# Binder mutations at the surface of a DUF1844 protein

The target is a DUF1844 domain-containing protein from a Planctomycetota bacterium.

Target sequence: MPEDAQAKAAPEKEPPAGEEEKEMSFEEAVETPEAKFTILVSSLATQVLVSLGQIENPLSKKKEVDLKSARFSIDLLQMLSDKTRGNLTDIEKRYLDGVLYRLRMGYVEASK

Starting minibinder sequence: NPKIRRYRGQIKNLKAEIELFESLIEGFKAEIKATGESDVYGELNKDIKVQIAYLQAKVAFLQGQVAELEAALQ

Folding the sequences together gives this model.
């Protein structure tokens, strides 16, 4: 019998060609920086600054204090210091120690 | 409409990525400010500045993609 066939739907427009190509296009155009110890430390420090309410939380878009999260992230930095003992350049160690000092001061300030 | 829902989902995800990268940029700038322009940290601050420039370029790229998707919804 004749098929009822095809509800002819207009061909669905292809999605913008960006989804899989986005990653390749940007990475082809811009060289990724060299991974450095300083960048790891600074990235973790940024997480603390967000938790201390000094930088807006990127998801809520508000400056919010979350002392438990701040302490956890400071503890991660301390663990990094412990695990790298004896393996850092003098400048790297001084930077990490300075970061930890400043973040702990910020923690005390946010606790008031 | 499934196309509109998909484009809105893509826009939401791109905007979330932008916010995460902008948060990192702000944190990196705070670290440069905290170390000042001391010669002791000059090389490390150069590395952080390179990272900021990379992230700023990524944000600009993502913002362009958001603009294209938003235009497609008009």

All structures and effects on binding described here are computed predictions, not measurements.

## Packing along the binder's helices

Predicted affinity for the Gln51→Phe variant stays about the same. Gln51, on the binder's second helix, rests against the target's Ile39. Phenylalanine keeps that contact and reaches the target's Pro33, while the binder's Tyr54 loses contact with the target's Glu31. Gain and loss may cancel, and the starting sequence remains the working design.

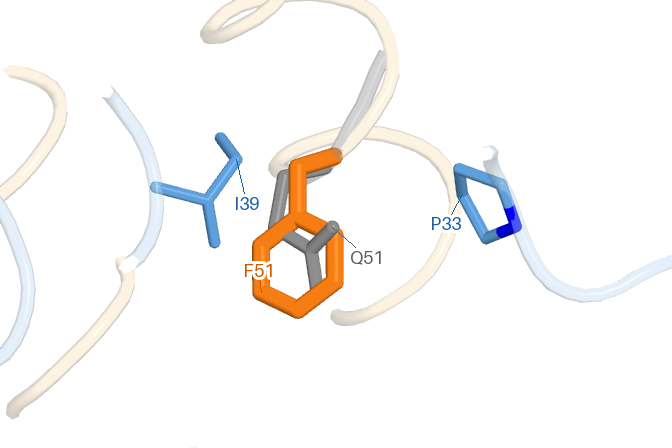
Gln51→Phe beside the target's Pro33 and Ile39, with the old side chain in gray, the new one in orange and target residues in blue. Throughout, dashed lines are the polar contacts of just the one model drawn; the description keeps to bonds found in a majority of the models.

For the binder carrying Ser23→Tyr, predicted association is strongly disfavored relative to the working design. Ser23, on the first helix, sits against Pro58 in a target loop. With tyrosine there, the complex cannot be modelled reliably. The ring may be too large for the space that serine occupies, and the mutation is dropped.

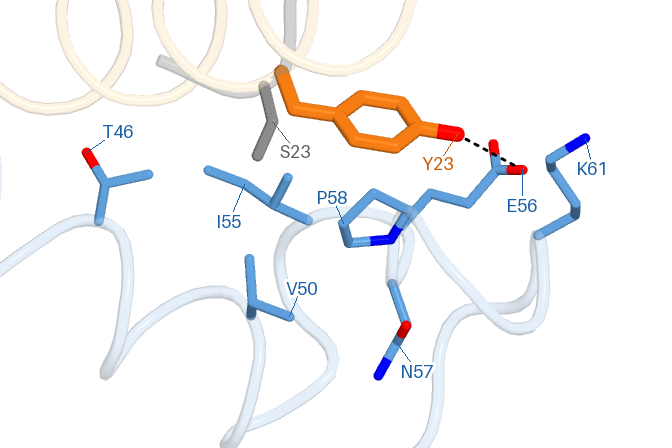
Ser23→Tyr near the target's Thr46, Val50 and Pro58.

Taken as a pair, Ser23→Met/Phe28→Ala appears to disfavor predicted binding heavily and is discarded. Methionine keeps the contact with the target's Pro58 and adds its Thr46 and Val50. Further along the first helix, alanine only grazes the target's Ser42, which Phe28 had covered. The binder's Leu20 and Val50 also lose contact with the target's Pro58 and Pro33, respectively. Either mutation could be responsible, but added contacts at one position evidently need not improve the whole interface.

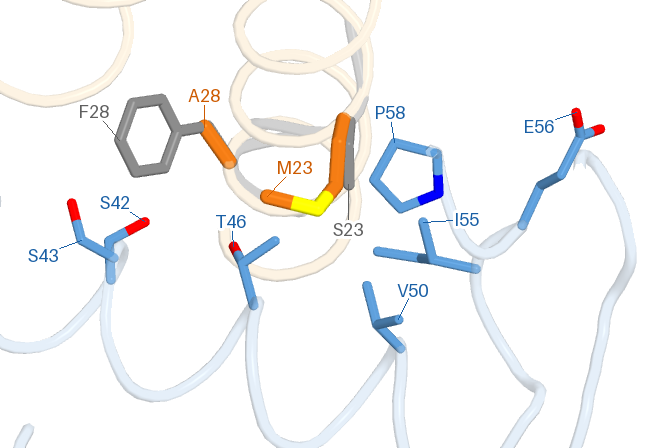
Ser23→Met/Phe28→Ala with the target's Ser42, Thr46, Val50 and Pro58.

With Gly27→Met/Tyr41→Leu, modelled binding suffers severely. In the working design, Gly27 of the first helix just brushes the target's Thr46 and Ile55, and Tyr41, in the loop between the helices, lies against the target's Tyr95. The variant has no dependable bound arrangement. Methionine may crowd a place where glycine lets the helix approach closely, or leucine may replace an aromatic contact poorly. Neither is kept.

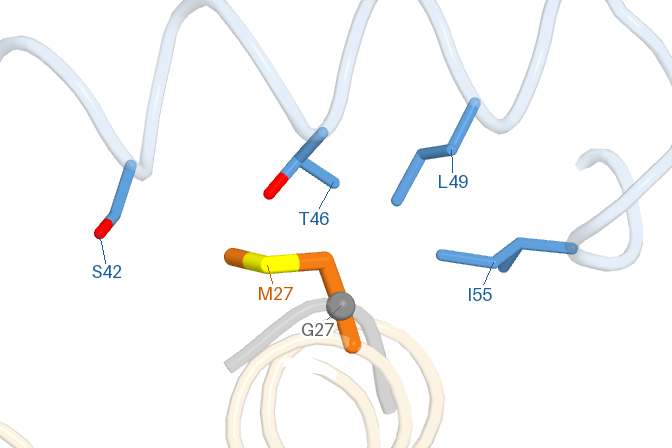
Gly27→Met facing the target's Thr46, Leu49 and Ile55.

Predicted affinity for the Lys3→Asp/Leu20→Pro variant goes down. Both positions are on the first helix. Lys3 has only a marginal contact with the target's Glu12, and aspartate has no consistent partner. Proline largely gives up the packing of Leu20 against the target's Pro58, although the binder's Phe28 gains a contact with the target's Ile39. Proline lacks the backbone hydrogen-bond donor that a helix needs, so it is a plausible but unproven cause. The pair is set aside.

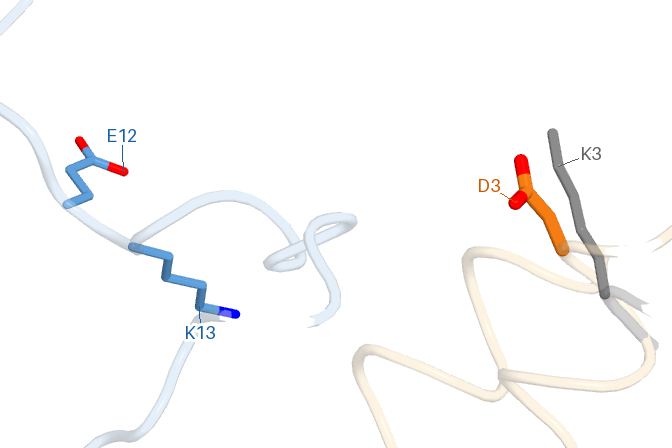
Lys3→Asp near the target's Glu12 and Lys13.

For the binder carrying Phe28→Tyr, predicted association is on par with the working design. The ring still covers the target's Ser42 and now also meets its Ser43. This polar patch seems to accommodate the added hydroxyl without rewarding it, and phenylalanine stays.

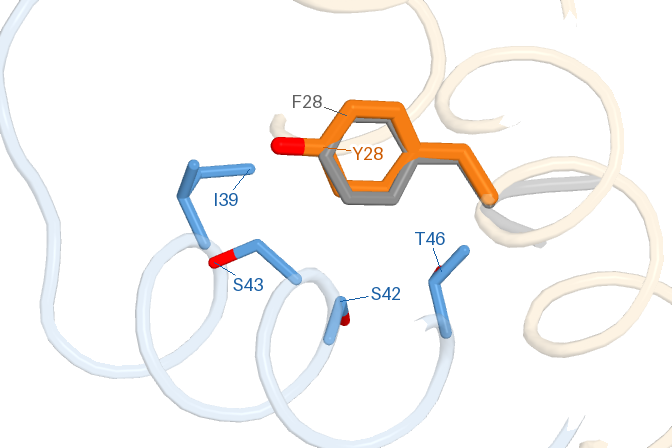
Phe28→Tyr against the target's Ser42 and Ser43.

Taken on its own, Tyr54→Ile appears to disfavor binding sharply in the prediction. Tyr54, on the second helix, nestles among the target's Phe26, Val30, Glu31, Thr32 and Pro33, where a helix gives way to a loop. Isoleucine leaves the binder without a convincing placement. A shorter, branched side chain probably cannot span the surface covered by the flat ring, and tyrosine is retained.

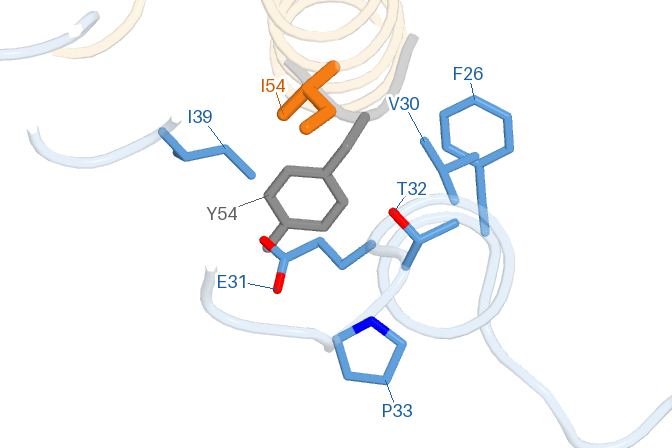
Tyr54→Ile among the target's Phe26, Val30, Glu31, Thr32 and Pro33.

## The target's Pro58 loop and the charged contacts

With Leu20→Gln, predicted binding improves. Both leucine and glutamine lie against the target's Pro58, so the contacts do not explain the gain. Glutamine can offer its methylene groups to a proline ring while leaving its amide in water, which might suit this loop. Gln20 enters the working design.

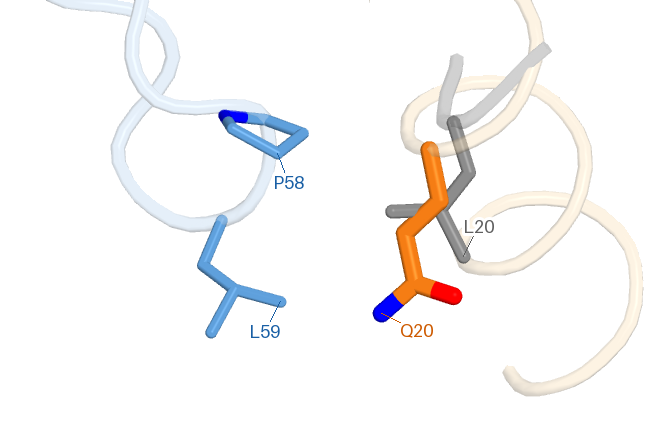
Leu20→Gln beside the target's Pro58 and Leu59.

Predicted affinity for the Ala30→Asn/Lys58→Glu variant goes down steeply. Ala30, on the first helix, lightly touches the target's Leu49. Lys58, on the second, lies against the target's Phe26 and forms a salt bridge with its Glu27. No reliable complex emerges for the variant. Glutamate would turn that attraction into repulsion, and asparagine would bring a polar group toward a leucine. Either could contribute, and both are dropped.

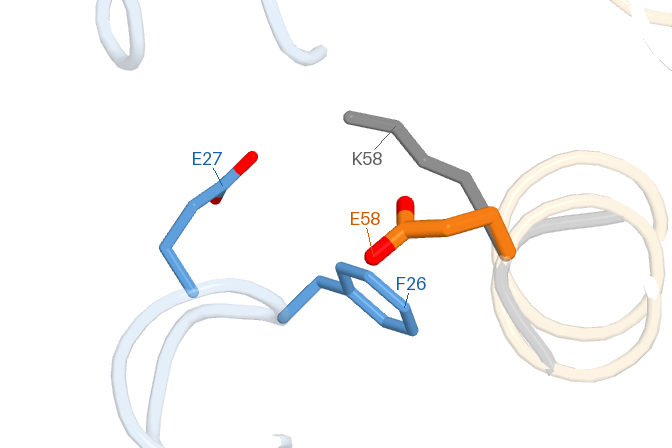
Lys58→Glu near the target's Phe26 and Glu27, with the variant laid onto the earlier design's pose.

For the binder carrying Glu31→His, predicted association is strongly disfavored. From the first helix, the binder's Glu31 touches the target's Ser42, hydrogen-bonds to its Tyr95 and forms a salt bridge with its Arg102. Histidine instead hydrogen-bonds to the target's Thr46 and Ser42 backbone, and rests against its Ser42, Ala45 and Leu49. The binder shifts, and its Asp47 no longer packs against the target's Lys36. The new contacts apparently cannot replace a carboxylate that engages both tyrosine and arginine, so glutamate stays.

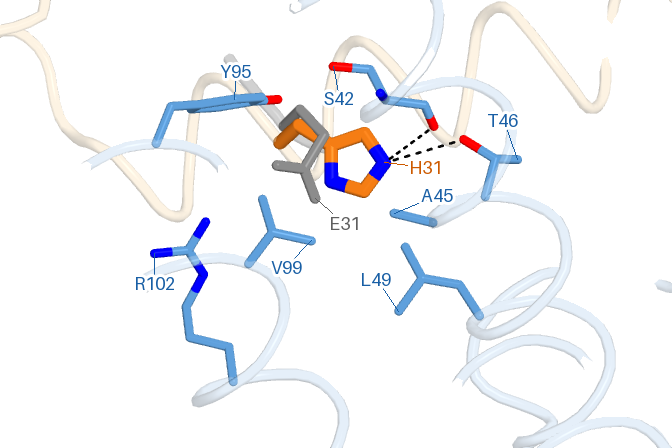
Glu31→His with the target's Ser42, Ala45, Thr46, Leu49, Tyr95 and Arg102.

## The target's Tyr95 and Lys36, and the binder's periphery

Taken together, Ala34→Leu/Leu44→Phe appears to weaken predicted binding and is not adopted. Position 34, on the first helix, still meets the target's Arg102, and position 44, on the second, still meets its Thr38 and Tyr95. The unchanged partners leave the loss unexplained, though one or both larger side chains may fit less comfortably.

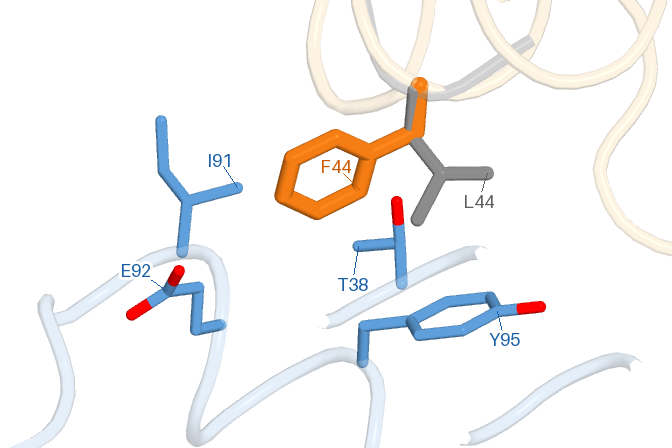
Leu44→Phe beside the target's Thr38 and Tyr95.

With Glu26→Gly/Leu44→Tyr, computed binding suffers greatly, and the binder finds no well-defined position on the target. Glycine removes the side chain with which the binder's Glu26 leans on the target's Ile55, and may loosen the first helix. Tyrosine puts a ring where Leu44 fits against the target's Thr38 and Tyr95. Both variants with an aromatic residue at position 44 thus fare worse, although each carries a second mutation. The working design is unchanged.

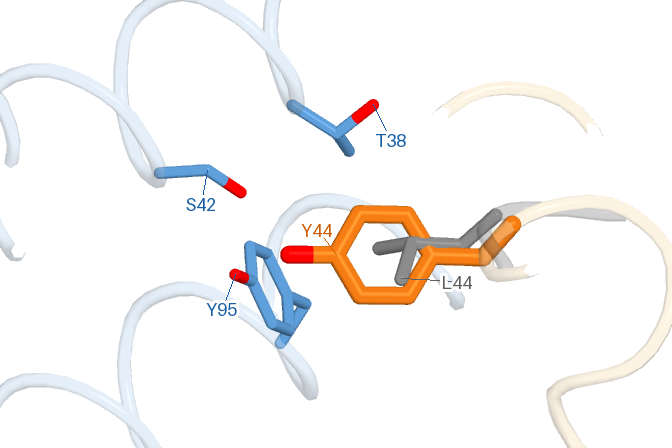
Leu44→Tyr near the target's Thr38, Ser42 and Tyr95, with the variant laid onto the earlier design's pose.

Predicted affinity for the Glu68→Lys variant is essentially unchanged. Glu68, near the end of the second helix, has no persistent target contact, whereas lysine forms a salt bridge with the target's Glu23. A peripheral ion pair may gain little over leaving both charges in water, and the mutation is not kept.

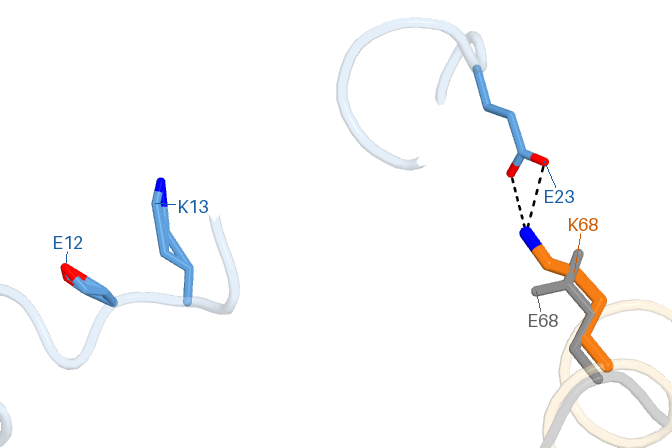
Glu68→Lys with the target's Glu12, Lys13 and Glu23.

For the binder carrying Glu26→Arg/Asp47→Ser, predicted association is far less favorable than for the working design. Arginine preserves the contact with the target's Ile55. On the second helix, serine gives up the packing and salt bridge of Asp47 with the target's Lys36, merely skimming that lysine and the target's Ile39. The binder moves, and its Thr35 leaves the target's Tyr95. The lost ion pair is a reasonable explanation, but the charge reversal at position 26 cannot be excluded. Both mutations are discarded.

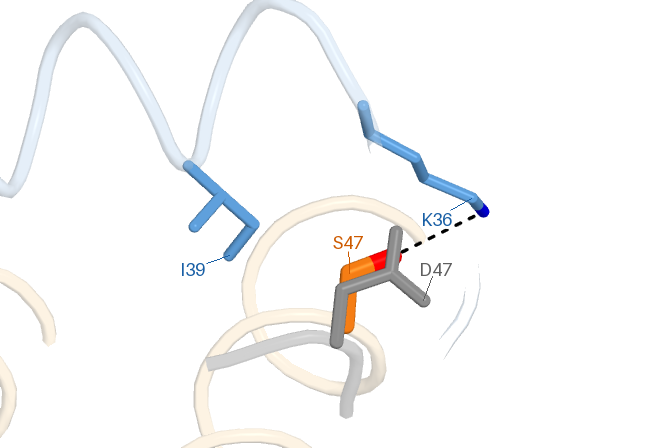
Asp47→Ser beside the target's Lys36 and Ile39.

## The helix faces and their margins

On its own, Leu24→Gln appears to be binding-neutral in the prediction. Leu24, on the first helix, rests on the target's Ser43 and Thr46, while glutamine makes only a glancing contact with the threonine. Packing against these small polar residues seems to contribute little. Leucine remains in place.

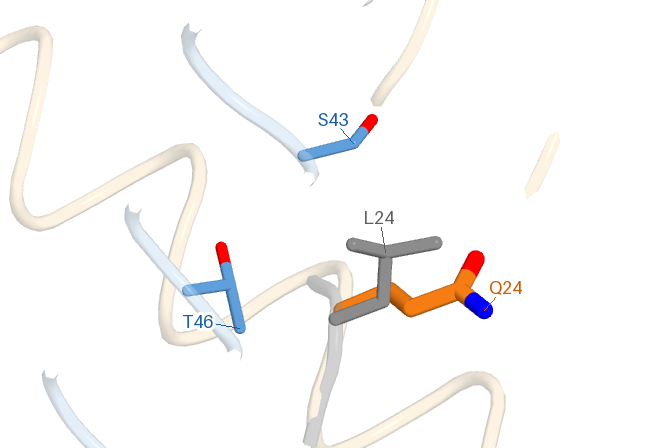
Leu24→Gln opposite the target's Ser43 and Thr46.

With Leu24→Met, predicted binding is practically unaffected. Methionine also lets go of the target's Ser43 and scarcely reaches its Thr46. Since a polar and a nonpolar replacement behave alike, the position appears tolerant, and the working design keeps leucine.

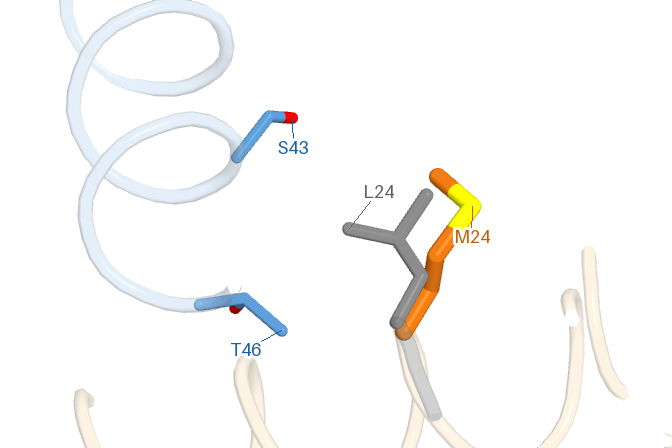
Leu24→Met opposite the target's Ser43 and Thr46.

Predicted affinity for the Ala30→Ile/Ile48→Leu variant goes up. On the first helix, isoleucine turns the faint contact of Ala30 with the target's Leu49 into packing against both its Leu49 and Ile55. On the second, Ile48 only skirts the target's Ile39, Ser42 and Tyr95, whereas leucine settles against Ile39. Both mutations plausibly bury more nonpolar surface, though their contributions cannot be separated. They join Gln20 in the working design.

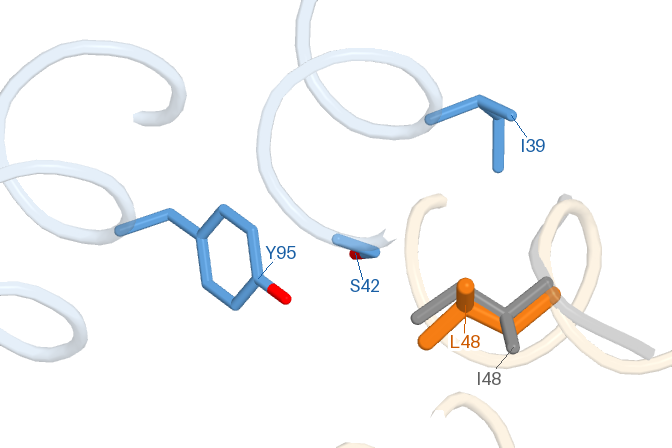
Ile48→Leu with the target's Ile39, Ser42 and Tyr95.

For the binder carrying Glu68→Lys in this new background, predicted association is on par with the working design. This time neither glutamate nor lysine holds a lasting target contact. The earlier salt bridge to the target's Glu23 therefore looks incidental, and glutamate stays.

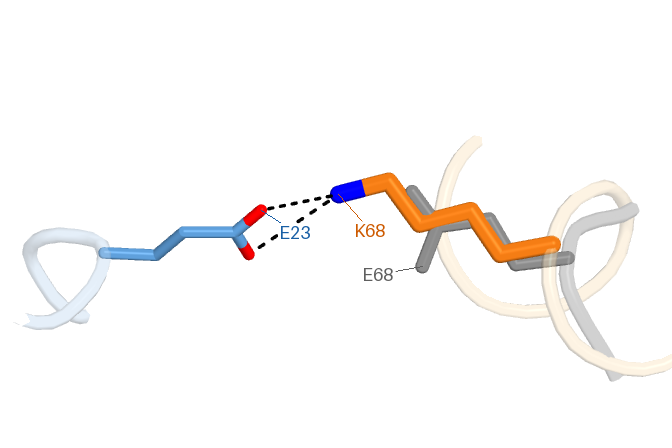
Glu68→Lys with the target's Glu23.

Taken on its own, the reversion Gln20→Leu appears to leave predicted binding about the same. Either side chain lies against the target's Pro58. The earlier advantage of glutamine does not show alongside Ile30 and Leu48, so it may depend on the background or be less robust than it first seemed. Gln20 is retained.

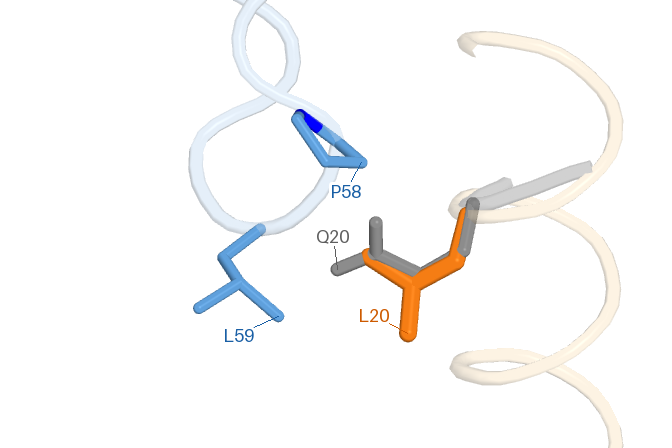
Gln20→Leu beside the target's Pro58 and Leu59.

## The interface as a whole

The best design carries Leu20→Gln/Ala30→Ile/Ile48→Leu. It is predicted to bind better than the starting design, and its interface is modelled with confidence.

Final sequence: NPKIRRYRGQIKNLKAEIEQFESLIEGFKIEIKATGESDVYGELNKDLKVQIAYLQAKVAFLQGQVAELEAALQ

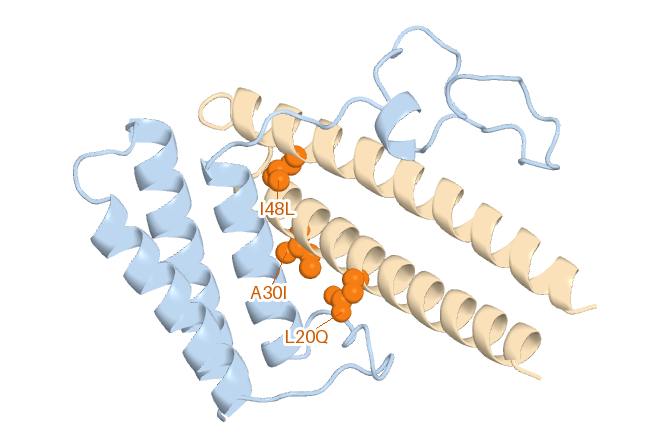
The whole final complex, with the target in pale blue, the binder in pale orange and the side chains that differ from the start as orange spheres.

The clearest evidence for what this target wants comes from single mutations. The predictions favor tyrosine at binder position 54, spread over the target's Phe26 and Val30–Pro33, and glutamate at binder position 31, engaging the target's Tyr95 and Arg102. They also favor small serine over tyrosine at position 23, beside the target's Pro58.

Paired mutations give less certain guidance. They support aliphatic side chains at binder positions 30 and 48, with isoleucine against the target's Leu49 and Ile55 and leucine against its Ile39. They also argue for keeping the binder's Asp47 and Lys58 opposite the target's Lys36 and Glu27, along with the binder's Gly27, Tyr41, Leu44 and a ring at position 28. Binder positions 24, 51 and 68 accept the alternatives tried without predicted gain, and position 20 accepts glutamine or leucine.

The changes to avoid, on these predictions, are trading away the ring at binder position 54, breaking the salt bridges made by positions 31, 47 and 58, adding bulk at 23 and possibly at 27, 34 or 44, and introducing proline or glycine into the first helix.